# Antibody variants against Coxiella ribosome hibernation promoting factor

Target, ribosome hibernation promoting factor from Coxiella: MHIQMTGQGVDISPALRELTEKKLHRIQPCRDEISNIHIIFHINKLKKIVDANVKLPGSTINAQAESDDMYKTVDLLMHKLETQLSKYKAKKGDHR

Starting Fv, with heavy (H:) and light (L:) chains each numbered sequentially: VH: QITLKESGPTLVKPTQTLTLTCTFSGFSLSTPGVGLSWIRQPPGKALEWLASINYLDDKDYNPSLKSRLTVTKDTSKNQVVLTMTNMDPVDTATYYCARLHQMAPGYWGQGTLVTVSS VL: DIQMTQSPSSLSTSVGDRVTITCRASQDISIMLAWYQQKPGKAPKLLIYDASSLHSGVASRFSGSGSGTDFTFTISSLQPEDVATYFCQQVLDPPYTFGQGTKLEIK

The predicted pose of the binder on its target:
């Protein structure tokens, strides 16, 4: 999988980048099917926000998370992505 | 101030194509993370999500209506257009556009009632 | 499709009372649930997103909780202006389905 990270009005620290990459590489559902992931970090007032765009065969998943702490926001995003990827995997595994 | 307004015909005959325009201000669909949805509500009934479009031009459609729906955007005009083909009296509803907040419709237009009748 | 079941379908109570409305998803939706208020003739208003986060400008008497399949919406002390229909919505997987609504009235 190819991972791209962009800061919009915020610098991405080496620690944040490393943590985020590590968590993305540990995503269990559909990991081998993901071609690209684009992560965008930004801040709106006190909200620490992360957006994700995940490219899959014939599909794209978009997710967002926010909280008062950027590291907490990354954790929330990973949970949302894993849940969405599990639904994608279940649909793809259906007998049609 | 985020504002949205739906415009288009209020009366449509069965089999005709409905075209609705959402004109908005206070945000842009070129901004990363931004999305917009179309939702309808038949009189006295539950809300039904129709379609979504985001800043990447990623589009999602309600599977039960996908063959009838098209959503497009014009970022320079701050407009999103919904087209729905082969209208039927059961499609009579108030149609809303809404800017998303964390994937949920957070800022809604006032809605426009579309009546499908011969 | 993910079904959203609200309970109760209607509720009549007194000003100052605590109001509780529940929403159950037919599948695990994590925290990807929103709550809306809709007054007659008006567009819905987002109150809560991500199960428990208050949307901008929403009064603190409104709260939400839950994850997975079972969710609760609470008004800590009912005010006269809270007379409305309340809806939940899952935002995990299309179609992004809404509950049928709970009509809240004052005795």
């Amino acid at each position: 999988m190819h991972i791209q990270m962009t800061g919009q009005g915020v610098d991405i620290s080496p620690a944040l980048r490393e943590l985020t990459e590590k968590k993305l590489h540990r995503i269990q559902p559909c990991r081998d099917e993901i071609s690209n992931i684009h992560i965008i970090f930004h801040i709106n007032k006190l909200k620490k926000i992360v957006d994700a765009n995940v490219k899959l065969p014939g599909s794209t998943i978009n997710a967002q998370a926010e909280s008062d702490d950027m590291y907490k926001t990354v954790d929330l995003l990973m949970h949302k992505l894993e849940t969405q990827l599990s639904k994608y995997k279940a649909k793809k595994g259906d007998h049609r | 101030q985020i504002t949205l307004k739906e415009s288009g015909p209020t009366l449509v005959k069965p089999t005709q194509t409905l075209t609705l325009t959402c004109t908005f201000s206070g945000f842009s669909l070129s901004t990363p993370g931004v999305g917009l949805s179309w939702i309808r509500q038949p009189p006295g009934k539950a809300l039904e999500w129709l379609a979504s479009i985001n800043y990447l031009d990623d589009k999602d459609y309600n599977p039960s209506l996908k063959s009838r729906l098209t959503v497009t955007k014009d970022t320079s005009k701050n407009q999103v257009v919904l087209t729905m083909t082969n209208m039927d009296p059961v499609d009579t509803a108030t149609y809303y556009c809404a800017r998303l907040h964390q994937m949920a419709p957070g800022y809604w237009g006032q809605g426009t009632l579309v009546t499908v009748s011969s | 499709d993910i079904q959203m079941t609200q309970s109760p379908s209607s509720l009549s109570t007194s000003v100052g009372d605590r109001v509780t409305i529940t929403c159950r998803a037919s599948q695990d939706i994590s925290i990807m649930l929103a709550w809306y208020q809709q007054k007659p003739g008006k567009a819905p208003k987002l109150l809560i997103y991500d199960a428990s986060s208050l949307h901008s400008g929403v009064a603190s008497r409104f709260s939400g909780s839950g994850s997975g399949t079972d969710f609760t919406f609470t008004i800590s002390s009912l005010q006269p202006e809270d007379v409305a229909t309340y809806f939940c919505q899952q935002v995990l997987d299309p179609p992004y389905t809404f509950g049928q609504g709970t009509k809240l009235e004052i005795k």

All structures and binding outcomes were computed, not measured.

## Trial 1: H:His101 to Tyr

Changing H:His101 to Tyr in CDR-H3 left predicted binding about level. Histidine had only grazed target Glu66, whereas tyrosine hydrogen-bonded to it and to Lys47. The loss of a hydrogen bond from H:Asp58 to target Asn62 may have offset this. The starting design remained the baseline.

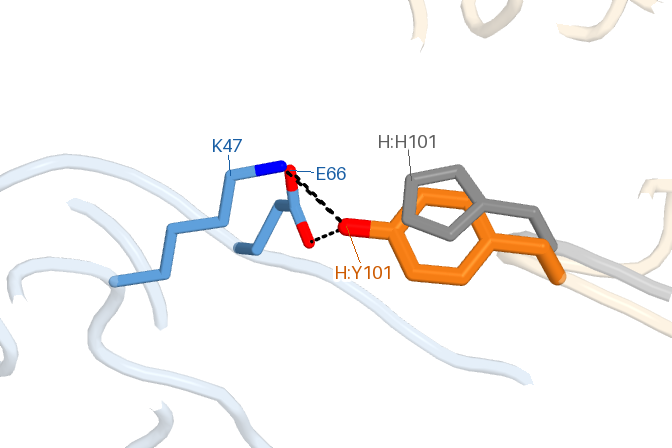
H:His101 (gray) to Tyr (orange), with target Lys47 and Glu66 (blue). The close-ups each come from a single predicted structure, whose polar contacts are dashed; a bond that most other predictions lack is treated as absent in the text.

## Trial 2: H:Gly33 to Leu

H:Gly33 to Leu, in CDR-H1, was favored by the calculation and became the baseline. Leucine kept glycine's backbone hydrogen bond to target Gln64 and added packing against Ile40, Asp51 and Gln64, probably filling vacant space over the strands. H:Tyr55 also gained a hydrogen bond to target Asp51, although H:Gln102 lost its backbone bond to target Gln64.

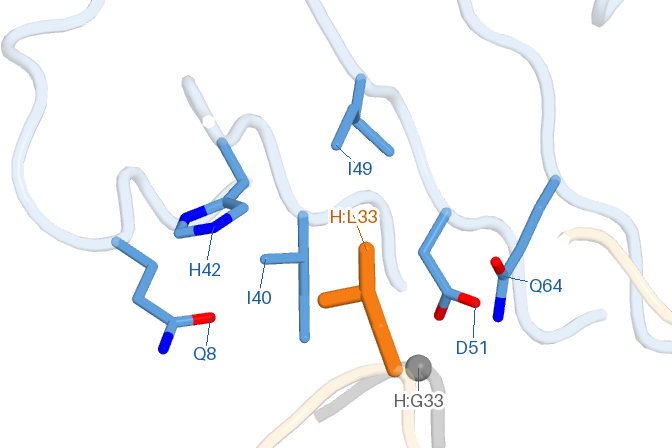
H:Gly33 to Leu, with target residues including Ile40, Asp51 and Gln64.

## Trial 3: L:Asp50 to Asn

L:Asp50 to Asn, in CDR-L2, scored far below the baseline. Aspartate had formed a salt bridge with Lys80 on the target's helical surface, and the variant could not be placed reliably. Since asparagine is similar in size but neutral, the missing charge was the likely cause.

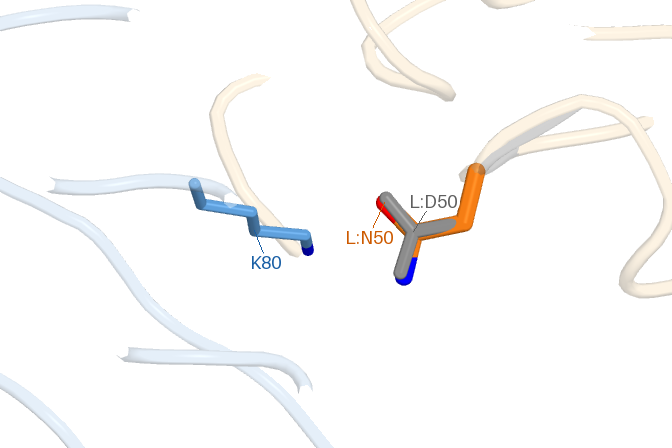
L:Asp50 to Asn, overlaid on the baseline pose beside target Lys80.

## Trial 4: L:Leu92 to Glu

In CDR-L3, L:Leu92 to Glu was predicted to diminish binding sharply. Leucine had rested against target Thr83, Gln84 and Lys87, with a backbone hydrogen bond to Gln84. The variant adopted a different pose, in which glutamate hydrogen-bonded to target His79. A charged group was presumably a poor replacement for nonpolar packing here.

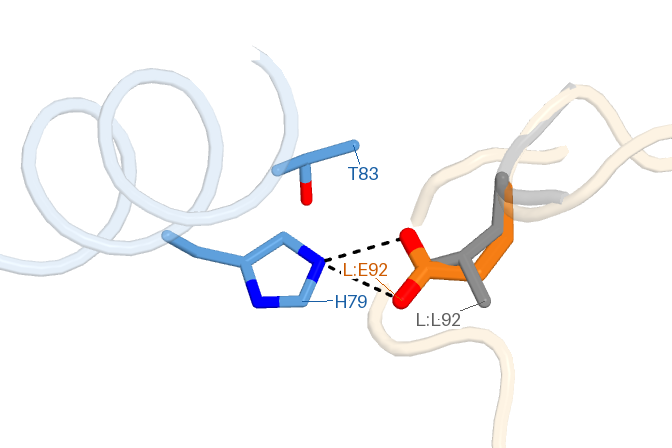
L:Leu92 to Glu near target His79 and Thr83, with the baseline binder overlaid on the new pose.

## Trial 5: L:Asp93 to Glu

The neighboring substitution, L:Asp93 to Glu, scored on a par with the baseline and was not kept. Both acids lay against target Lys87 and formed a salt bridge with Lys91, suggesting that this pairing tolerated extra length.

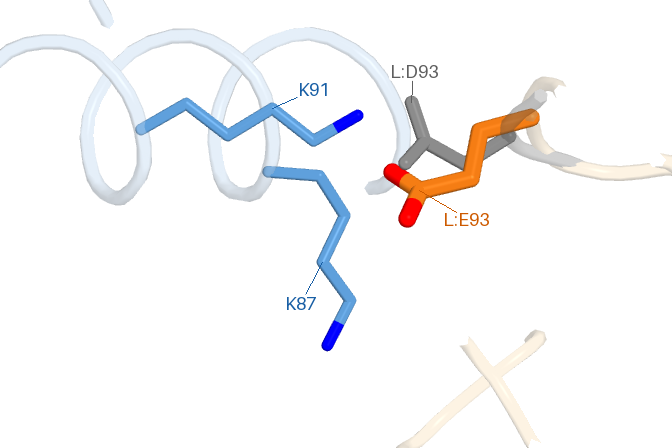
L:Asp93 to Glu, with target Lys87 and Lys91.

## Trial 6: L:Ser30 to Arg

L:Ser30 to Arg, in CDR-L1, gave a much poorer predicted binder. Serine had touched target Thr83, while arginine yielded no dependable complex. A positive charge may have been unwelcome near target Lys80 and Lys87.

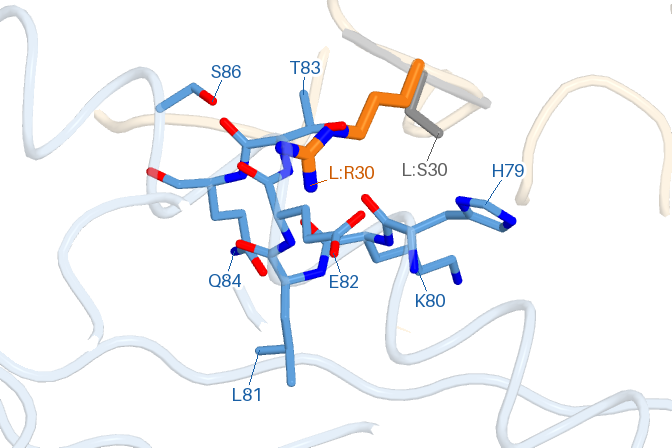
L:Ser30 to Arg, overlaid on the baseline pose, with target residues including His79, Lys80 and Thr83.

## Trial 7: L:Asp50 to Trp

L:Asp50 to Trp was strongly disfavored by the calculation. The bulky, neutral ring could not reproduce the salt bridge to target Lys80, and the binding mode became uncertain. Together with asparagine, this pointed to a need for negative charge.

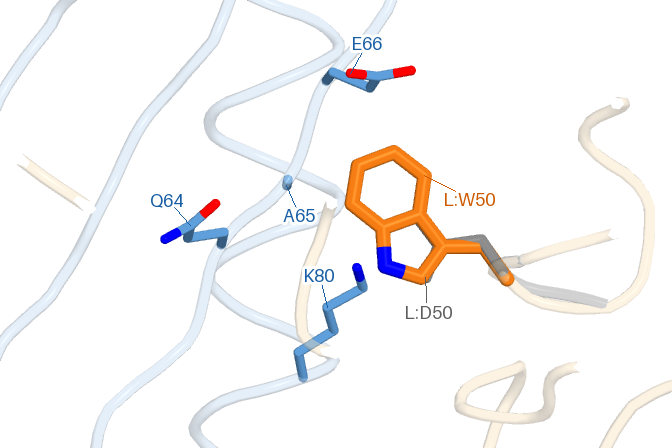
L:Asp50 to Trp, overlaid on the baseline pose, with target Gln64, Ala65, Glu66 and Lys80.

## Trial 8: L:Ile31 to Tyr

With L:Ile31 to Tyr in CDR-L1, the design scored far below the baseline. Isoleucine had nestled against target Leu76 and Lys80. A long aromatic side chain may have fitted poorly there, but no trustworthy pose emerged to confirm it.

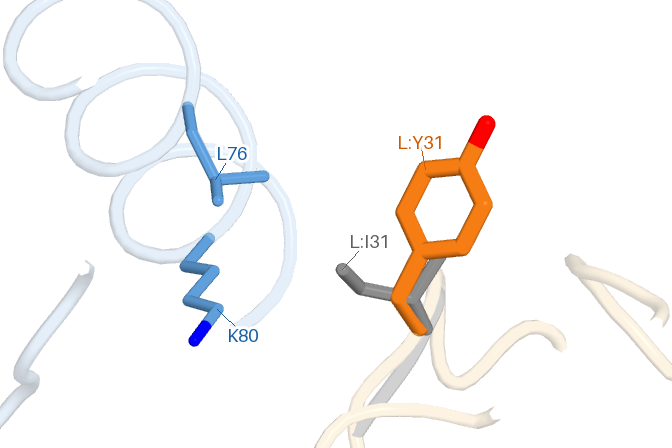
L:Ile31 to Tyr, overlaid on the baseline pose near target Leu76 and Lys80.

## Trial 9: L:Asp28 to Trp

L:Asp28 to Trp, also in CDR-L1, was predicted to diminish binding greatly. Aspartate's backbone had hydrogen-bonded to target Lys87, and the variant's placement was unresolved. Tryptophan has the same backbone groups, so added bulk or lost charge near that lysine seemed the likelier explanation.

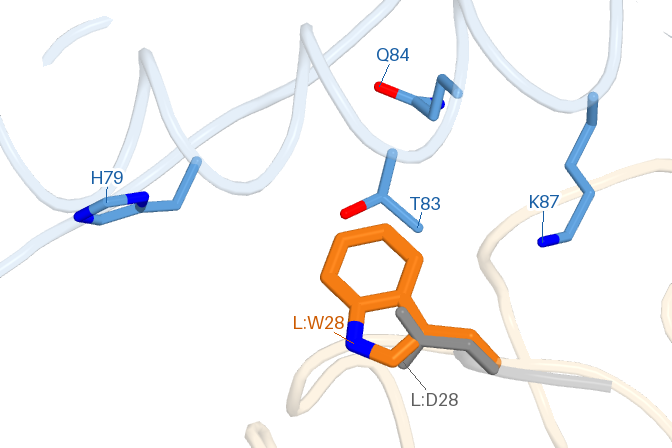
L:Asp28 to Trp, overlaid on the baseline pose, with target His79, Thr83, Gln84 and Lys87.

## Trial 10: L:Ile31 to Phe

L:Ile31 to Phe produced a poorer predicted binder. The ring retained isoleucine's contacts with target Leu76 and Lys80 and reached His79, but H:Leu33 lost its packing against target Ile40. Both aromatic results suggested a preference for a compact, branched side chain, with tyrosine's hydroxyl perhaps adding to the penalty.

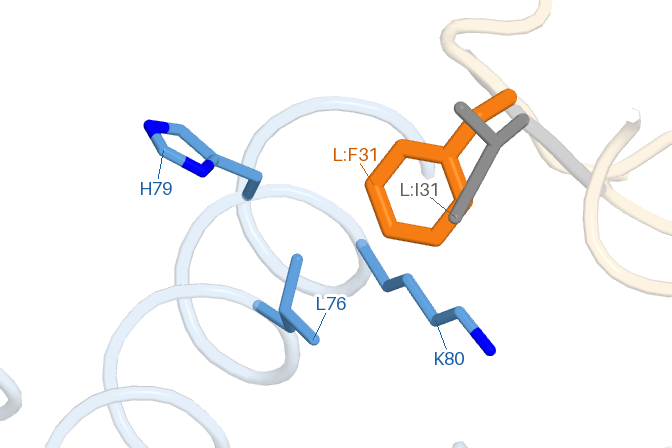
L:Ile31 to Phe, with target Leu76, His79 and Lys80.

## Trial 11: L:Asp28 to Ala

L:Asp28 to Ala was disfavored by the calculation, though less heavily than tryptophan. Alanine lost the backbone hydrogen bond to target Lys87 and merely brushed Thr83, while L:Ile2 and L:Gln27 gained contacts with that lysine. As small and large replacements both fell short, the acid itself probably mattered.

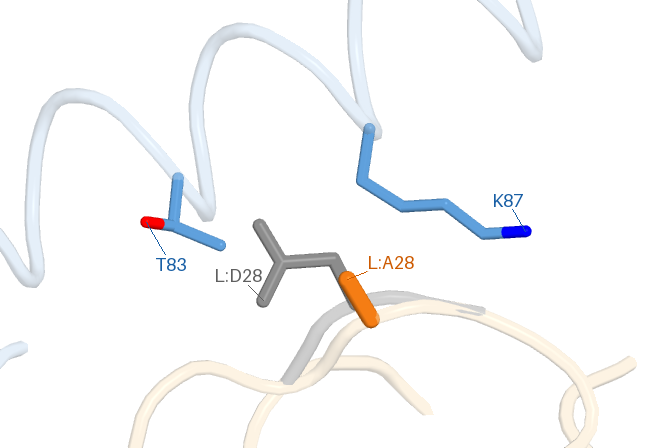
L:Asp28 to Ala, with target Thr83 and Lys87.

## Trial 12: L:Tyr49 to Arg

The framework substitution L:Tyr49 to Arg scored far below the baseline. Tyrosine had both hydrogen-bonded to and leaned on target Glu66. Arginine could in principle pair with that acid, yet no reliable complex resulted, hinting that the ring's shape and hydroxyl placement mattered more than opposite charge.

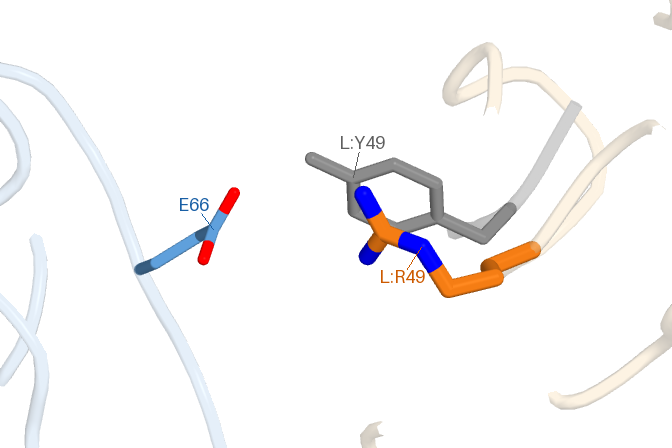
L:Tyr49 to Arg, overlaid on the baseline pose beside target Glu66.

## Trial 13: H:Gln102 to Met

H:Gln102 to Met, in CDR-H3, was predicted to boost binding and joined H:Leu33 in the baseline. Methionine gave up glutamine's hydrogen bond to target Gln64 but still lay along Gln64, Ala65 and Glu66. At target Lys87, L:Gln27 gained a hydrogen bond while L:Asp28 and L:Leu92 lost contact. These changes did not clearly explain the gain; a less polar side chain may have been easier to bury.

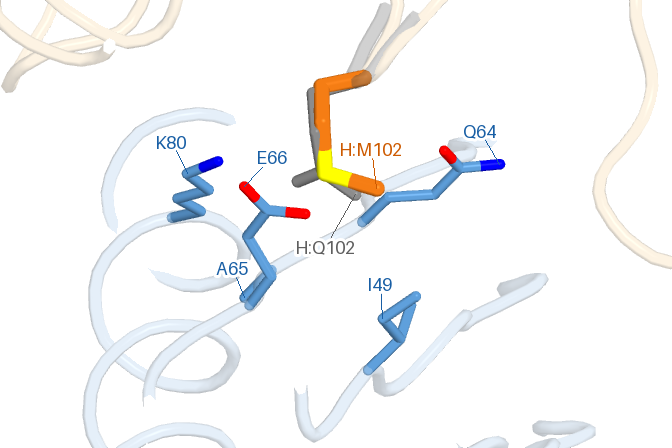
H:Gln102 to Met, with target residues including Gln64, Ala65 and Glu66.

## Trial 14: L:Ser30 to Tyr

L:Ser30 to Tyr scored above the baseline and was carried forward. In that baseline, serine had touched target Thr83 and hydrogen-bonded to His79. Tyrosine instead spread across target His79, Lys80 and Thr83. This broader, uncharged contact apparently outweighed losing both the hydrogen bond and the packing of L:Ile31 against target Leu76.

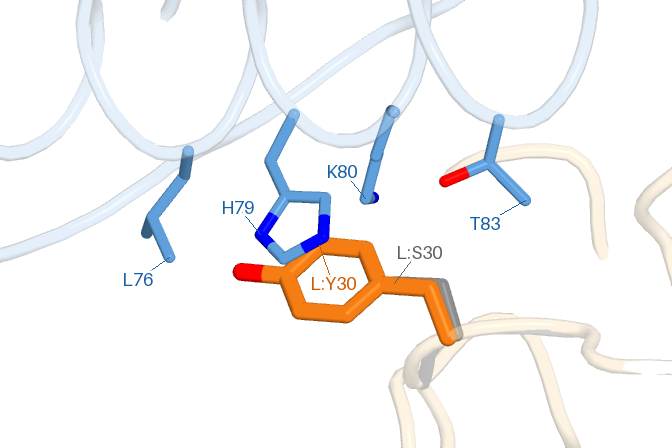
L:Ser30 to Tyr, with target Leu76, His79, Lys80 and Thr83.

## Trial 15: H:Pro32 to Lys

H:Pro32 to Lys, in CDR-H1, made little difference to predicted binding and was not retained. Lysine preserved proline's contact with target Gln8 and also reached Ile40, without evident benefit.

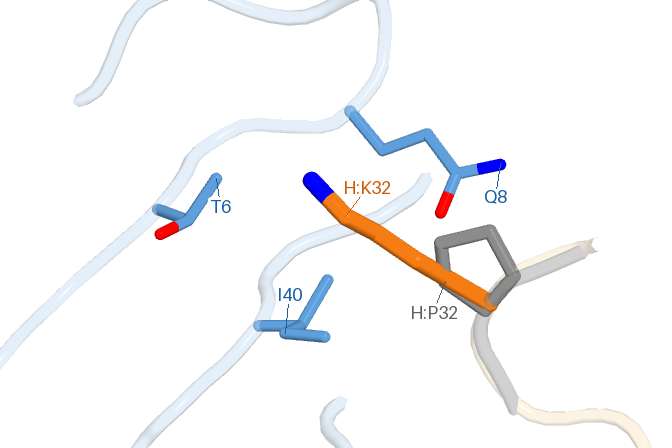
H:Pro32 to Lys, with target Thr6, Gln8 and Ile40.

## Final design and target preferences

The best design combined H:Gly33 to Leu, H:Gln102 to Met and L:Ser30 to Tyr. It was a far better predicted binder than the start, with a confidently modelled interface.

Final sequence: VH: QITLKESGPTLVKPTQTLTLTCTFSGFSLSTPLVGLSWIRQPPGKALEWLASINYLDDKDYNPSLKSRLTVTKDTSKNQVVLTMTNMDPVDTATYYCARLHMMAPGYWGQGTLVTVSS VL: DIQMTQSPSSLSTSVGDRVTITCRASQDIYIMLAWYQQKPGKAPKLLIYDASSLHSGVASRFSGSGSGTDFTFTISSLQPEDVATYFCQQVLDPPYTFGQGTKLEIK

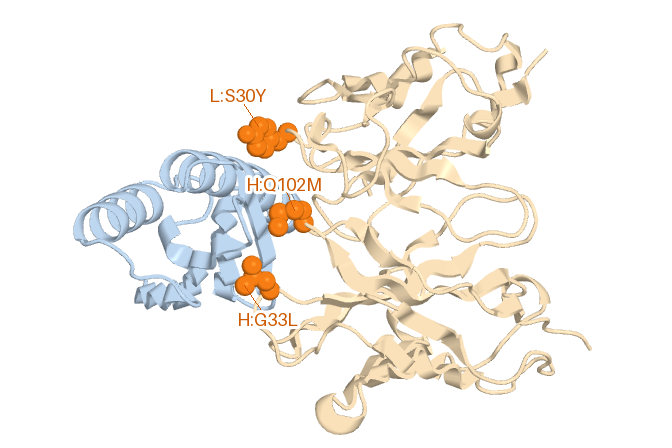
The final complex, with the target pale blue, the binder pale orange and the substituted side chains as orange spheres.

On the target's strands, the predictions favored nonpolar side chains: H:Leu33 over Ile40 and Asp51, and H:Met102 along Gln64, Ala65 and Glu66. They also favored keeping the hydrogen-bonding ring of L:Tyr49 at target Glu66. H:Asn54, H:Tyr55 and H:Asp58 supplied further polar contacts but were never varied.

On the lysine-rich helical surface, the predictions favored acids: L:Asp50 opposite target Lys80, L:Asp28 near target Lys87, and either Asp or Glu at L:93 opposite target Lys91. Among these charges, they preferred uncharged packing, aromatic at L:Tyr30 and aliphatic at L:Ile31 and L:Leu92.

They argued against removing the acids at L:28 and L:50, and against arginine at L:30 or L:49, glutamate at L:92 and aromatic rings at L:31.